A tryptophan on a β-strand marked the binding site on the target, a bacterial cupin, lying among other aromatic side chains and near an acidic loop. The binder was a nanobody (VHH) of 126 residues. All structures and binding outcomes described here came from computation, and none was measured.

Target sequence: MEIEVRKPTPEELEKLNIKSWPIWEKEESSFDWYYDEQETCYFLEGEVEVELPDGRRIKVEKGDLAVFPQGLKCKWNIKKAVRKHYNFG

Starting nanobody: EVQLLESGGGLVQAGDSLRLSCAASGRTSSIISMGWFRQAPGKEREFVAAIAFAGGRTYYADSVKGRFTISRDNAKNTVYLQMNSLKPEDTAIYYCAAAEQSIARRHAYPEKYAYWGQGTQVTVSS

Structure prediction before any mutation:
């Protein structure tokens, strides 16, 4: 399973209607995570290192759009407090 | 940390209605869904209802579908369980729960919920 991470254009953010999505915040911490469904996130603040089951580590940070696929099992290591928009499906 | 406080339980007669409330306080900004479980004496804790904050999708156990309604007040970090047409088999301790992850496929699994209230007793007499 692959996590998609990219810097979206302003046009893409508008097309997704990011401003209508709820906000999620979490301080520096580490925790396991399982994705029941695809989650799309836009990071307003923060930095996280996501550990995959195969040992790979993916960085997601302020300004990134990240797509986490359904069924992904991972570990989040929040390095800087996160504030993000999120949506499912 | 997050604290959940249930209220609204009590003793009622079959056919009556009750409304349970669950207020979340503390660092609630990582919560993305909330729900209700119940536990009758000698039984396992069972799922009742849940609501996802994004999009407002609701989930119900078959045993309560059509009688119970879950709703949310975003401004107050509060979810409600409106329980209509109550039956003696609805007698249980009702627990509020909150999750920091999606519950779409596993809303009935207690391990999906990171935070739990102390419970409120609902007793339905015949």
């Amino acid at each position: 399973m692959e996590i998609e991470v990219r810097k979206p254009t302003p046009e893409e953010l508008e097309k997704l209607n990011i401003k209508s999505w709820p906000i999620w915040e979490k301080e520096e911490s580490s925790f396991d995570w399982y994705y029941d469904e695809q989650e799309t996130c836009y990071f307003l603040e923060g930095e996280v290192e996501v550990e995959l089951p195969d040992g790979r580590r993916i960085k997601v940070e302020k300004g990134d759009l990240a797509v986490f696929p359904q069924g992904l099992k991972c570990k989040w290591n929040i390095k800087k407090a996160v504030r993000k928009h999120y949506n499912f499906g | 940390e997050v604290q959940l406080l249930e209220s609204g339980g009590g003793l009622v007669q079959a056919g009556d209605s009750l409304r349970l409330s669950c207020a979340a306080s503390g660092r609630t900004s990582s919560i993305i869904s909330m729900g209700w479980f119940r536990q009758a004496p000698g039984k396992e804790r069972e799922f009742v209802a849940a609501i996802a904050f994004a999009g407002g999708r609701t989930y119900y156990a078959d045993s309560v579908k059509g009688r119970f309604t879950i709703s949310r007040d975003n401004a107050k970090n509060t979810v409600y369980l409106q329980m209509n047409s109550l039956k003696p088999e609805d007698t249980a301790i009702y627990y509020c729960a909150a999750a920091e992850q999606s519950i779409a496929r596993r809303h009935a699994y207690p391990e999906k919920y990171a935070y739990w209230g102390q419970g409120t007793q609902v007793t339905v007499s015949s």

Residues were numbered sequentially along each chain, without an antibody scheme. Initially, the binder's CDR1 lay against target Trp24, Glu25, Tyr86 and Phe88, while CDR2 met Pro22 and Tyr86. CDR3 reached across target residues including Lys26, Trp33, Asp36 and Glu37. A script made each mutant from the best design so far, termed the incumbent.

The change A54S, in CDR2, gave a predicted gain over the starting design. The alanine had rested against target Pro22 and Tyr86. Serine gave up Pro22 but lay against Tyr86 and Phe88, forming hydrogen bonds to Asn87 and the Phe88 backbone. Its hydroxyl probably helped by engaging polar groups that a methyl could not. Elsewhere, binder Arg27 gained a salt bridge to target Glu27, and binder Ser102 a hydrogen bond to Asp36. This mutant became the incumbent.

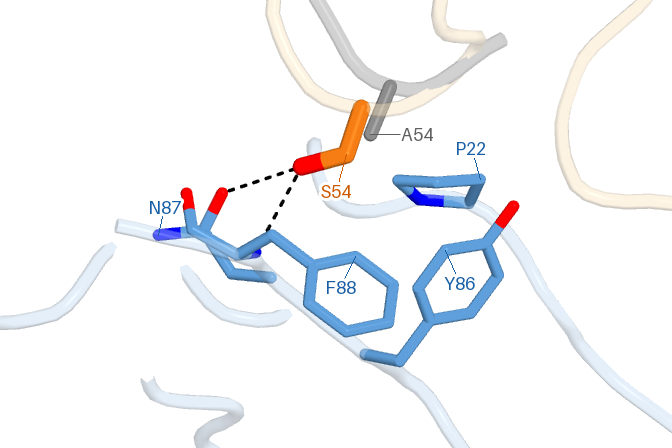
A54S, with the old side chain in gray, the new in orange, and target Pro22, Tyr86, Asn87 and Phe88 in blue. The close-ups each come from a single predicted structure, whose polar contacts are dashed; only those that persist from model to model count as bonds in the text.

A mutant combining S30M in CDR1 with S102A in CDR3 underperformed the incumbent in silico. Methionine preserved the backbone hydrogen bond to target Trp24 but not the packing against it. Alanine, lacking a hydroxyl, lost the hydrogen bonds to target Asp36 and Glu37 and retained only Phe88, while binder Arg105 withdrew from Asp36. Either change could have been responsible.

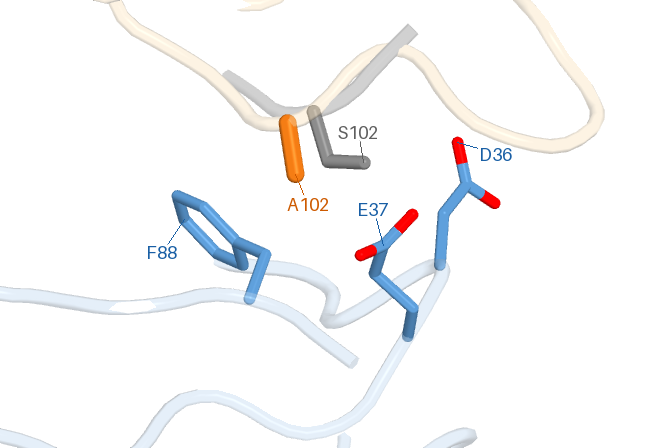
S102A beside target Asp36, Glu37 and Phe88.

With I103E in CDR3, predicted affinity was far lower. The isoleucine had only grazed target Asp36, and the mutant could not be placed reliably on the target. Repulsion between the new carboxylate and the acidic loop was a plausible cause, although no dependable contacts were available to confirm it.

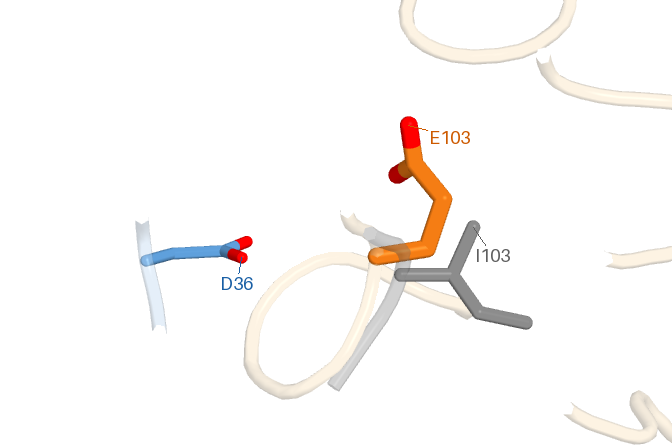
I103E near target Asp36.

S102N left predicted affinity essentially unchanged, and the incumbent stood. Asparagine kept the hydrogen bond to target Glu37 and the contact with Phe88, but lost the bond to Asp36. Binder Ala104 came to lie against that aspartate as Arg105 ceased to. An amide apparently served as an adequate substitute for the hydroxyl.

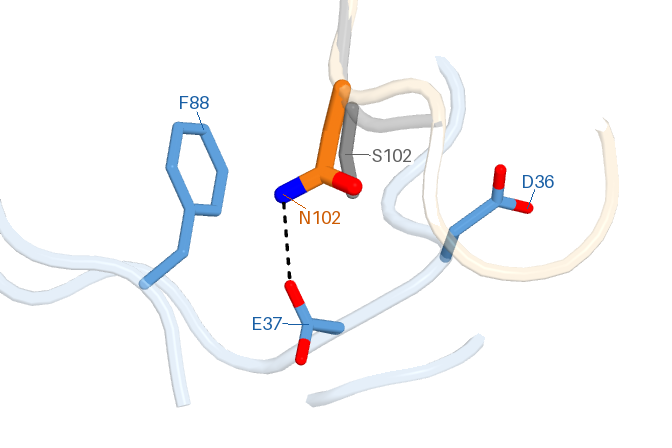
S102N with target Asp36, Glu37 and Phe88.

The CDR1 mutant I32M performed on a par with the incumbent in silico and was not retained. Isoleucine had touched target Tyr86 and Phe88, and the longer, flexible methionine also reached Trp24 and Trp33. Binder Arg106 engaged target Tyr34 and formed a salt bridge with Asp36, which Arg105 released. Either hydrophobic side chain seemed to suit this aromatic surface, and wider contact brought no net advantage.

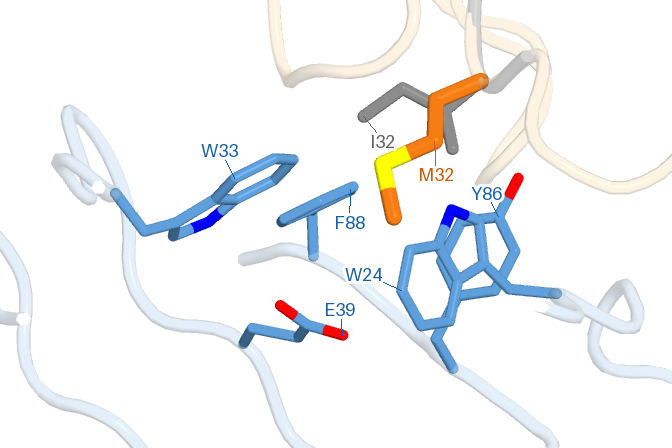
I32M among target Trp24, Trp33, Glu39, Tyr86 and Phe88.

S102Y produced neither a clear predicted gain nor a loss, so serine remained. Tyrosine lay against target Glu37 and Phe88 without the serine's hydrogen bonds, and binder Lys112 lost its salt bridge to Asp36. New contacts may have compensated: binder Ile32 met target Trp24, while binder Gln101 and Ala104 formed hydrogen bonds with the target at Asp32 and Asp36, respectively.

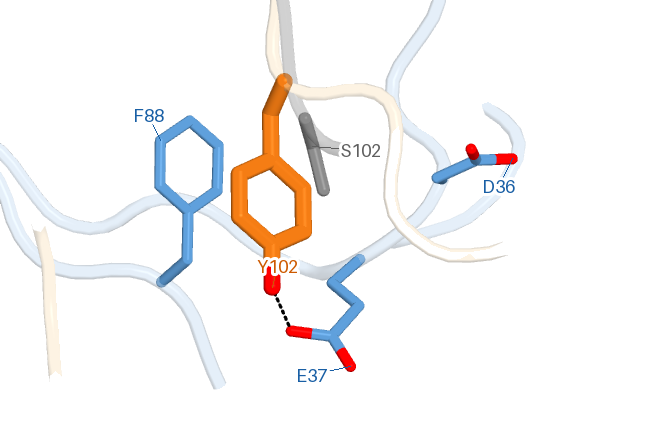
S102Y alongside target Asp36, Glu37 and Phe88.

The CDR3 mutant carrying E100M and K112R was predicted to bind more weakly. Methionine exchanged the glutamate's salt bridge to target Lys26 for nonpolar contact with Trp33, whereas arginine preserved the lysine's salt bridge to Asp36. Binder Ser102 and Arg105 also lost hydrogen bonds to that aspartate. Removal of the negative charge was the likelier cause, but the pairing left this uncertain.

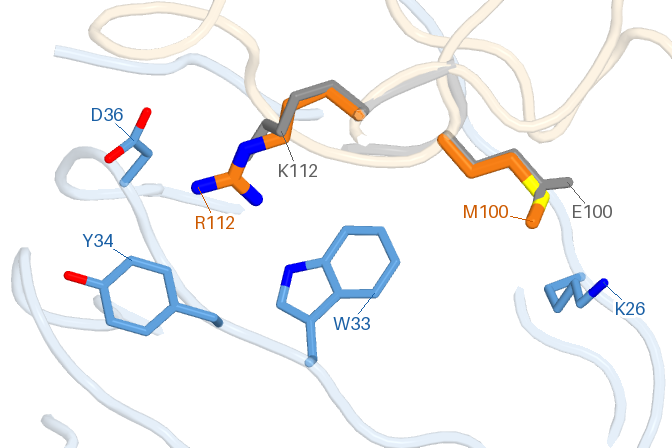
E100M and K112R with target Lys26, Trp33, Tyr34 and Asp36.

E100V, made alone, brought a predicted loss. The salt bridge to target Lys26 disappeared, and the short, branched valine merely brushed Trp24 and Trp33. Binder Ser102 and Arg105 again lost contacts with target Asp36. Together with the preceding mutant, this suggested that a hydrophobic side chain was a poor replacement for glutamate, perhaps partly through its effect on the rest of CDR3.

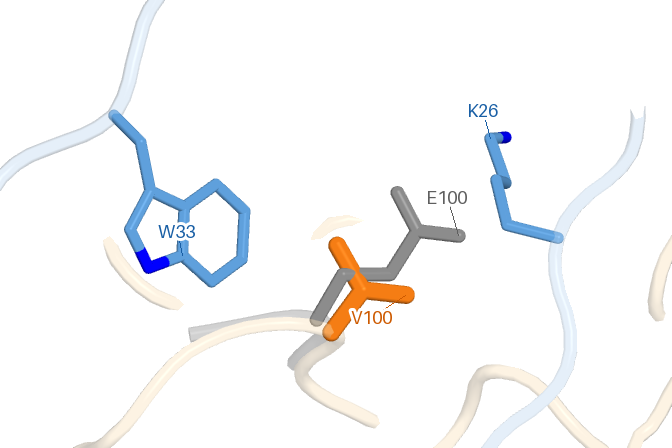
E100V near target Lys26 and Trp33.

The S30T mutant outperformed the incumbent in silico by a wide margin and replaced it. Serine had packed against target Trp24 and made a backbone hydrogen bond to it; threonine lacked that bond but lay against both Trp24 and Lys26. Binder Ser29 lost a hydrogen bond to target Glu25, and binder Glu100 its salt bridge to Lys26, which was therefore dispensable here. The added methyl group may have fitted between the indole ring and the lysine's aliphatic stem well enough to outweigh these losses.

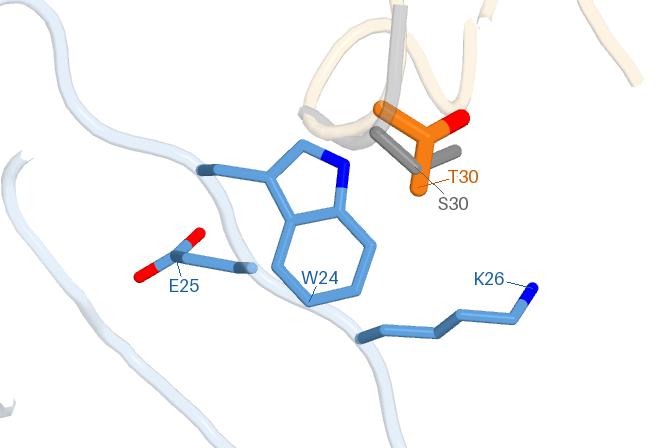
S30T beside target Trp24, Glu25 and Lys26.

T30N lowered predicted affinity sharply. Asparagine stayed against target Trp24 but no longer met Lys26, and binder Ser29 lost a hydrogen bond to the Glu25 backbone. A polar amide presumably could not reproduce the packing of the compact, β-branched threonine, which was retained.

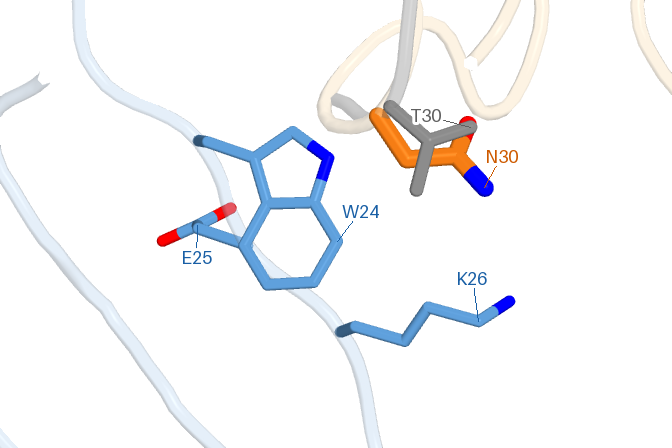
T30N with target Trp24, Glu25 and Lys26.

Pairing S54R in CDR2 with R105K in CDR3 caused a large predicted loss. In the incumbent, Ser54 had hydrogen-bonded to target Asn87 and the Phe88 backbone, and Arg105 had rested on Asp36. The mutant yielded no trustworthy binding geometry. Arginine may have been too bulky for the serine's place, although the effects of the changes could not be separated.

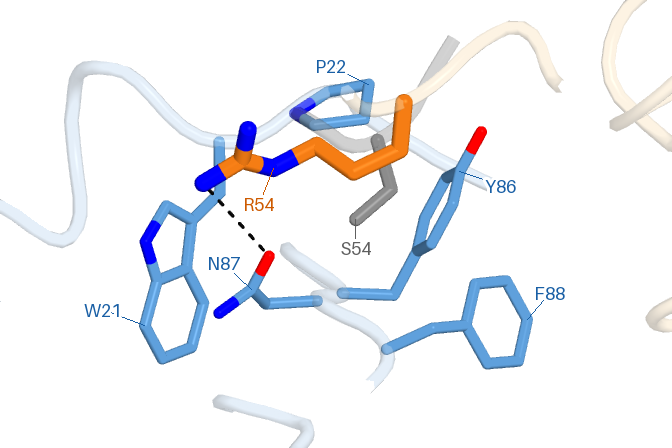
S54R among target Trp21, Pro22, Tyr86, Asn87 and Phe88.

The CDR1 changes S29N and I31S together underperformed in silico. Asparagine touched target Trp24 and still bonded to the Glu25 backbone, but the pairing of main chain with main chain was lost. Binder Ile31 had scarcely reached target Tyr86, whereas Ser31 lay against Trp24 and Tyr86 and hydrogen-bonded with Ile23 and Tyr86. The nanobody shifted, gaining contacts through its Phe53, Ala99 and Glu100, but its Thr30 left target Trp24 and Lys26, and its Ile32 left Tyr86. The new contacts apparently did not repay those displaced.

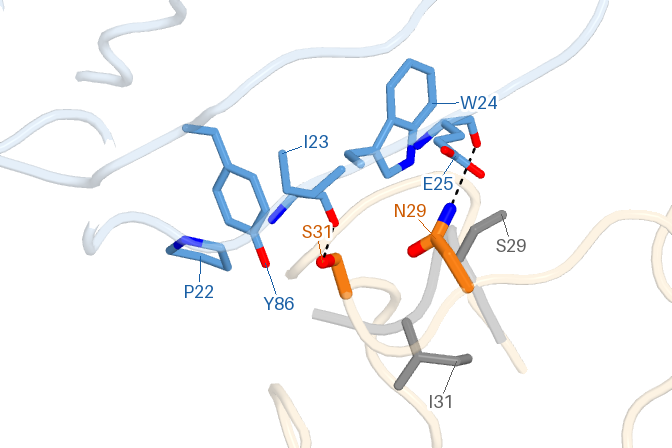
S29N and I31S with target Pro22, Ile23, Trp24, Glu25 and Tyr86.

When S102Y was made again, now alongside Thr30, the mutant was predicted to bind much more weakly. As before, tyrosine lay against target Glu37 and Phe88 and forfeited the hydrogen bonds to Asp36 and Glu37. This time no compensating contacts appeared, binder Thr30 parted from target Trp24, and binder Arg105 from Asp36. The arrangement favored by threonine may have left less freedom to accommodate a large ring, so that tolerance in one background did not carry over to another.

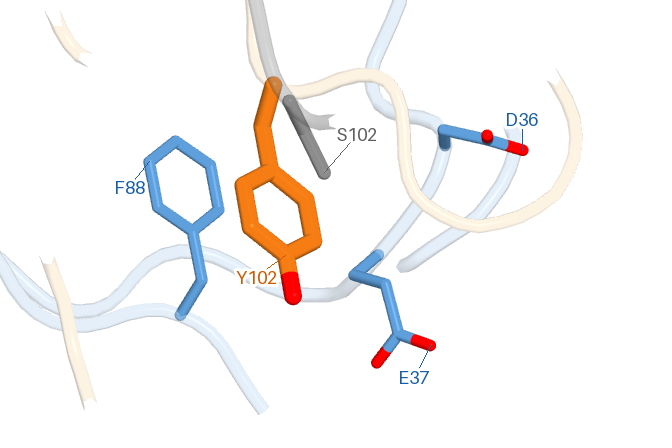
S102Y near target Asp36, Glu37 and Phe88.

S102P led to a steep predicted loss, and its position on the target was left unresolved. Proline had neither a hydroxyl nor a backbone NH with which to replace the serine's hydrogen bonds to target Asp36 and Glu37. Its ring may also have forced CDR3 into an unsuitable shape.

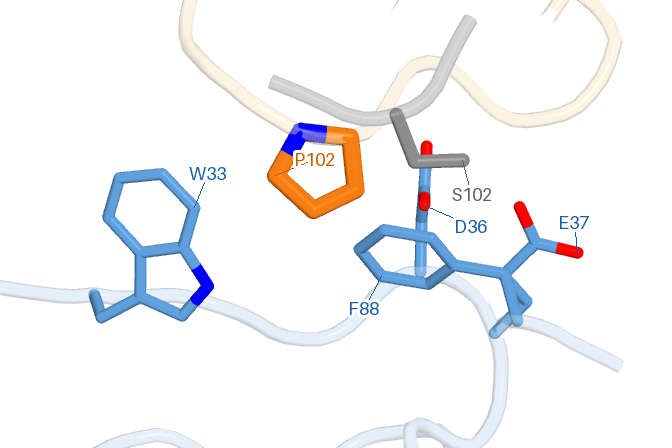
S102P laid onto the earlier design's pose, with target Trp33, Asp36, Glu37 and Phe88.

For S29W in CDR1, predicted affinity fell far below that of the incumbent. Serine had sat closely against target Glu25, with hydrogen bonding between their backbones. No reliable complex emerged for the mutant, but so close an approach probably left little room for an indole ring.

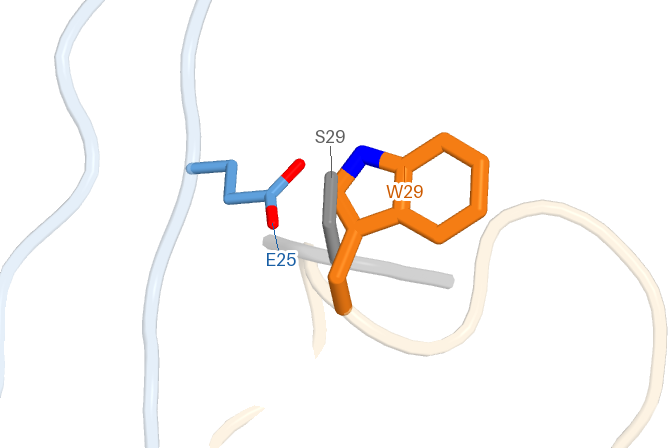
S29W beside target Glu25.

E111S, in CDR3, was about neutral in silico and was not carried forward. Neither glutamate nor serine made a persistent contact with the target, consistent with a position whose charge mattered little to the interface.

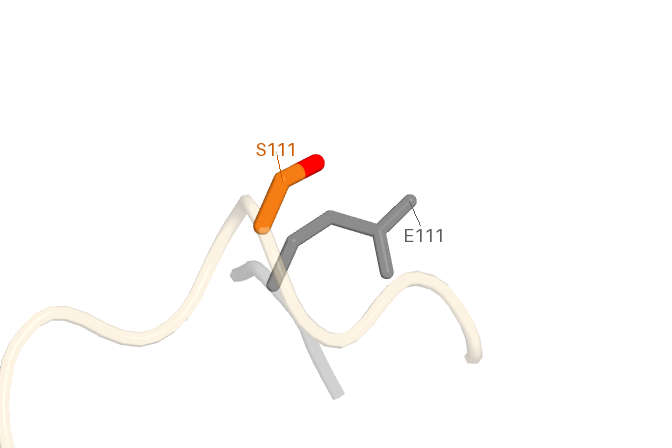
E111S, with no target residue close enough to be drawn.

The CDR2 mutant bearing F53W and G55K was predicted to bind more tightly and became the incumbent. Phenylalanine had only skimmed target Pro22 and Tyr86, whereas the larger tryptophan settled against Pro22, a common pairing of aromatic and proline rings. Glycine had hardly met target Asn87, while lysine hydrogen-bonded to the Phe88 backbone. Binder Ser54 lost its contact with target Tyr86. Both changes could have helped, and neither was tested alone.

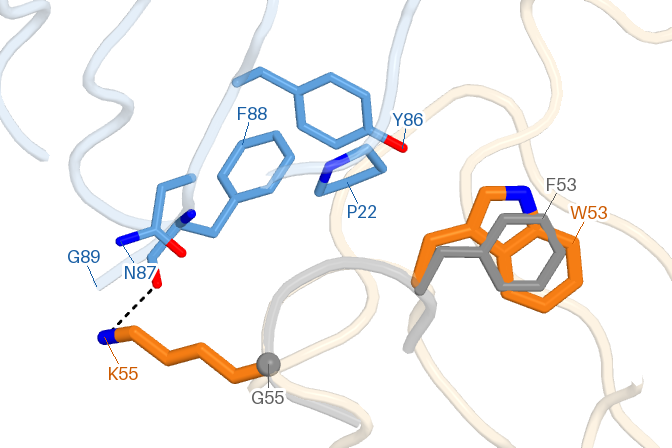
F53W and G55K with target Pro22, Tyr86, Asn87, Phe88 and Gly89.

This mutant, carrying S30T, F53W, A54S and G55K, was the best design overall. It far outperformed the starting nanobody in silico, and its interface was modelled with confidence.

Final nanobody: EVQLLESGGGLVQAGDSLRLSCAASGRTSTIISMGWFRQAPGKEREFVAAIAWSKGRTYYADSVKGRFTISRDNAKNTVYLQMNSLKPEDTAIYYCAAAEQSIARRHAYPEKYAYWGQGTQVTVSS

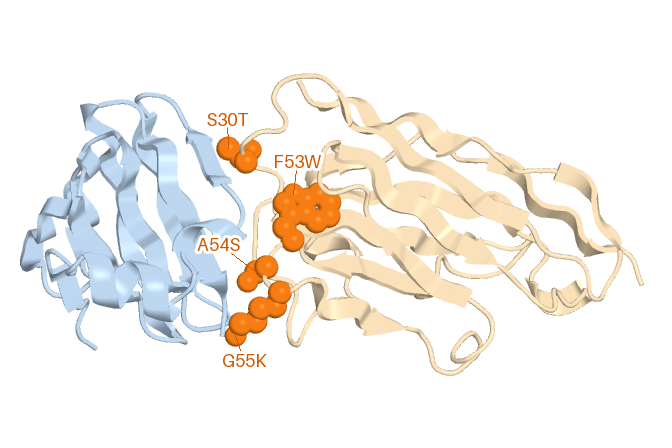
The whole final complex, with the target in pale blue, the binder in pale orange, and side chains differing from the start as orange spheres.

Overall, the predictions favored compact binder residues along the target strand from Trp24 to Lys26: serine at position 29, paired with the Glu25 backbone, and above all threonine at 30, against Trp24 and Lys26. A hydrophobic isoleucine or methionine at 32 covered target Tyr86 and Phe88. In CDR2, they favored a small hydrogen-bonding residue at 54 facing target Asn87 and Phe88, flanked by the combination of tryptophan at 53 and lysine at 55. In CDR3, serine at 102 was the safest partner for target Glu37 and Phe88, and glutamate at 100 was preferred to the hydrophobic replacements tried. Binder Gln101 against target Trp33, and salt bridges from binder Arg27 and Arg57 to target Glu27 and Glu37, completed the final interface, though these positions were never varied.

The predictions disfavored bulk at binder position 29, asparagine at 30, a negative charge at 103 beside the acidic loop, and, with Thr30 in place, proline or tyrosine at 102. Arginine at 54 was also suspect, though tested only in combination. Added contacts alone did not ensure higher predicted affinity, which appeared to depend more on side chains that fitted the target's strands without displacing the binder.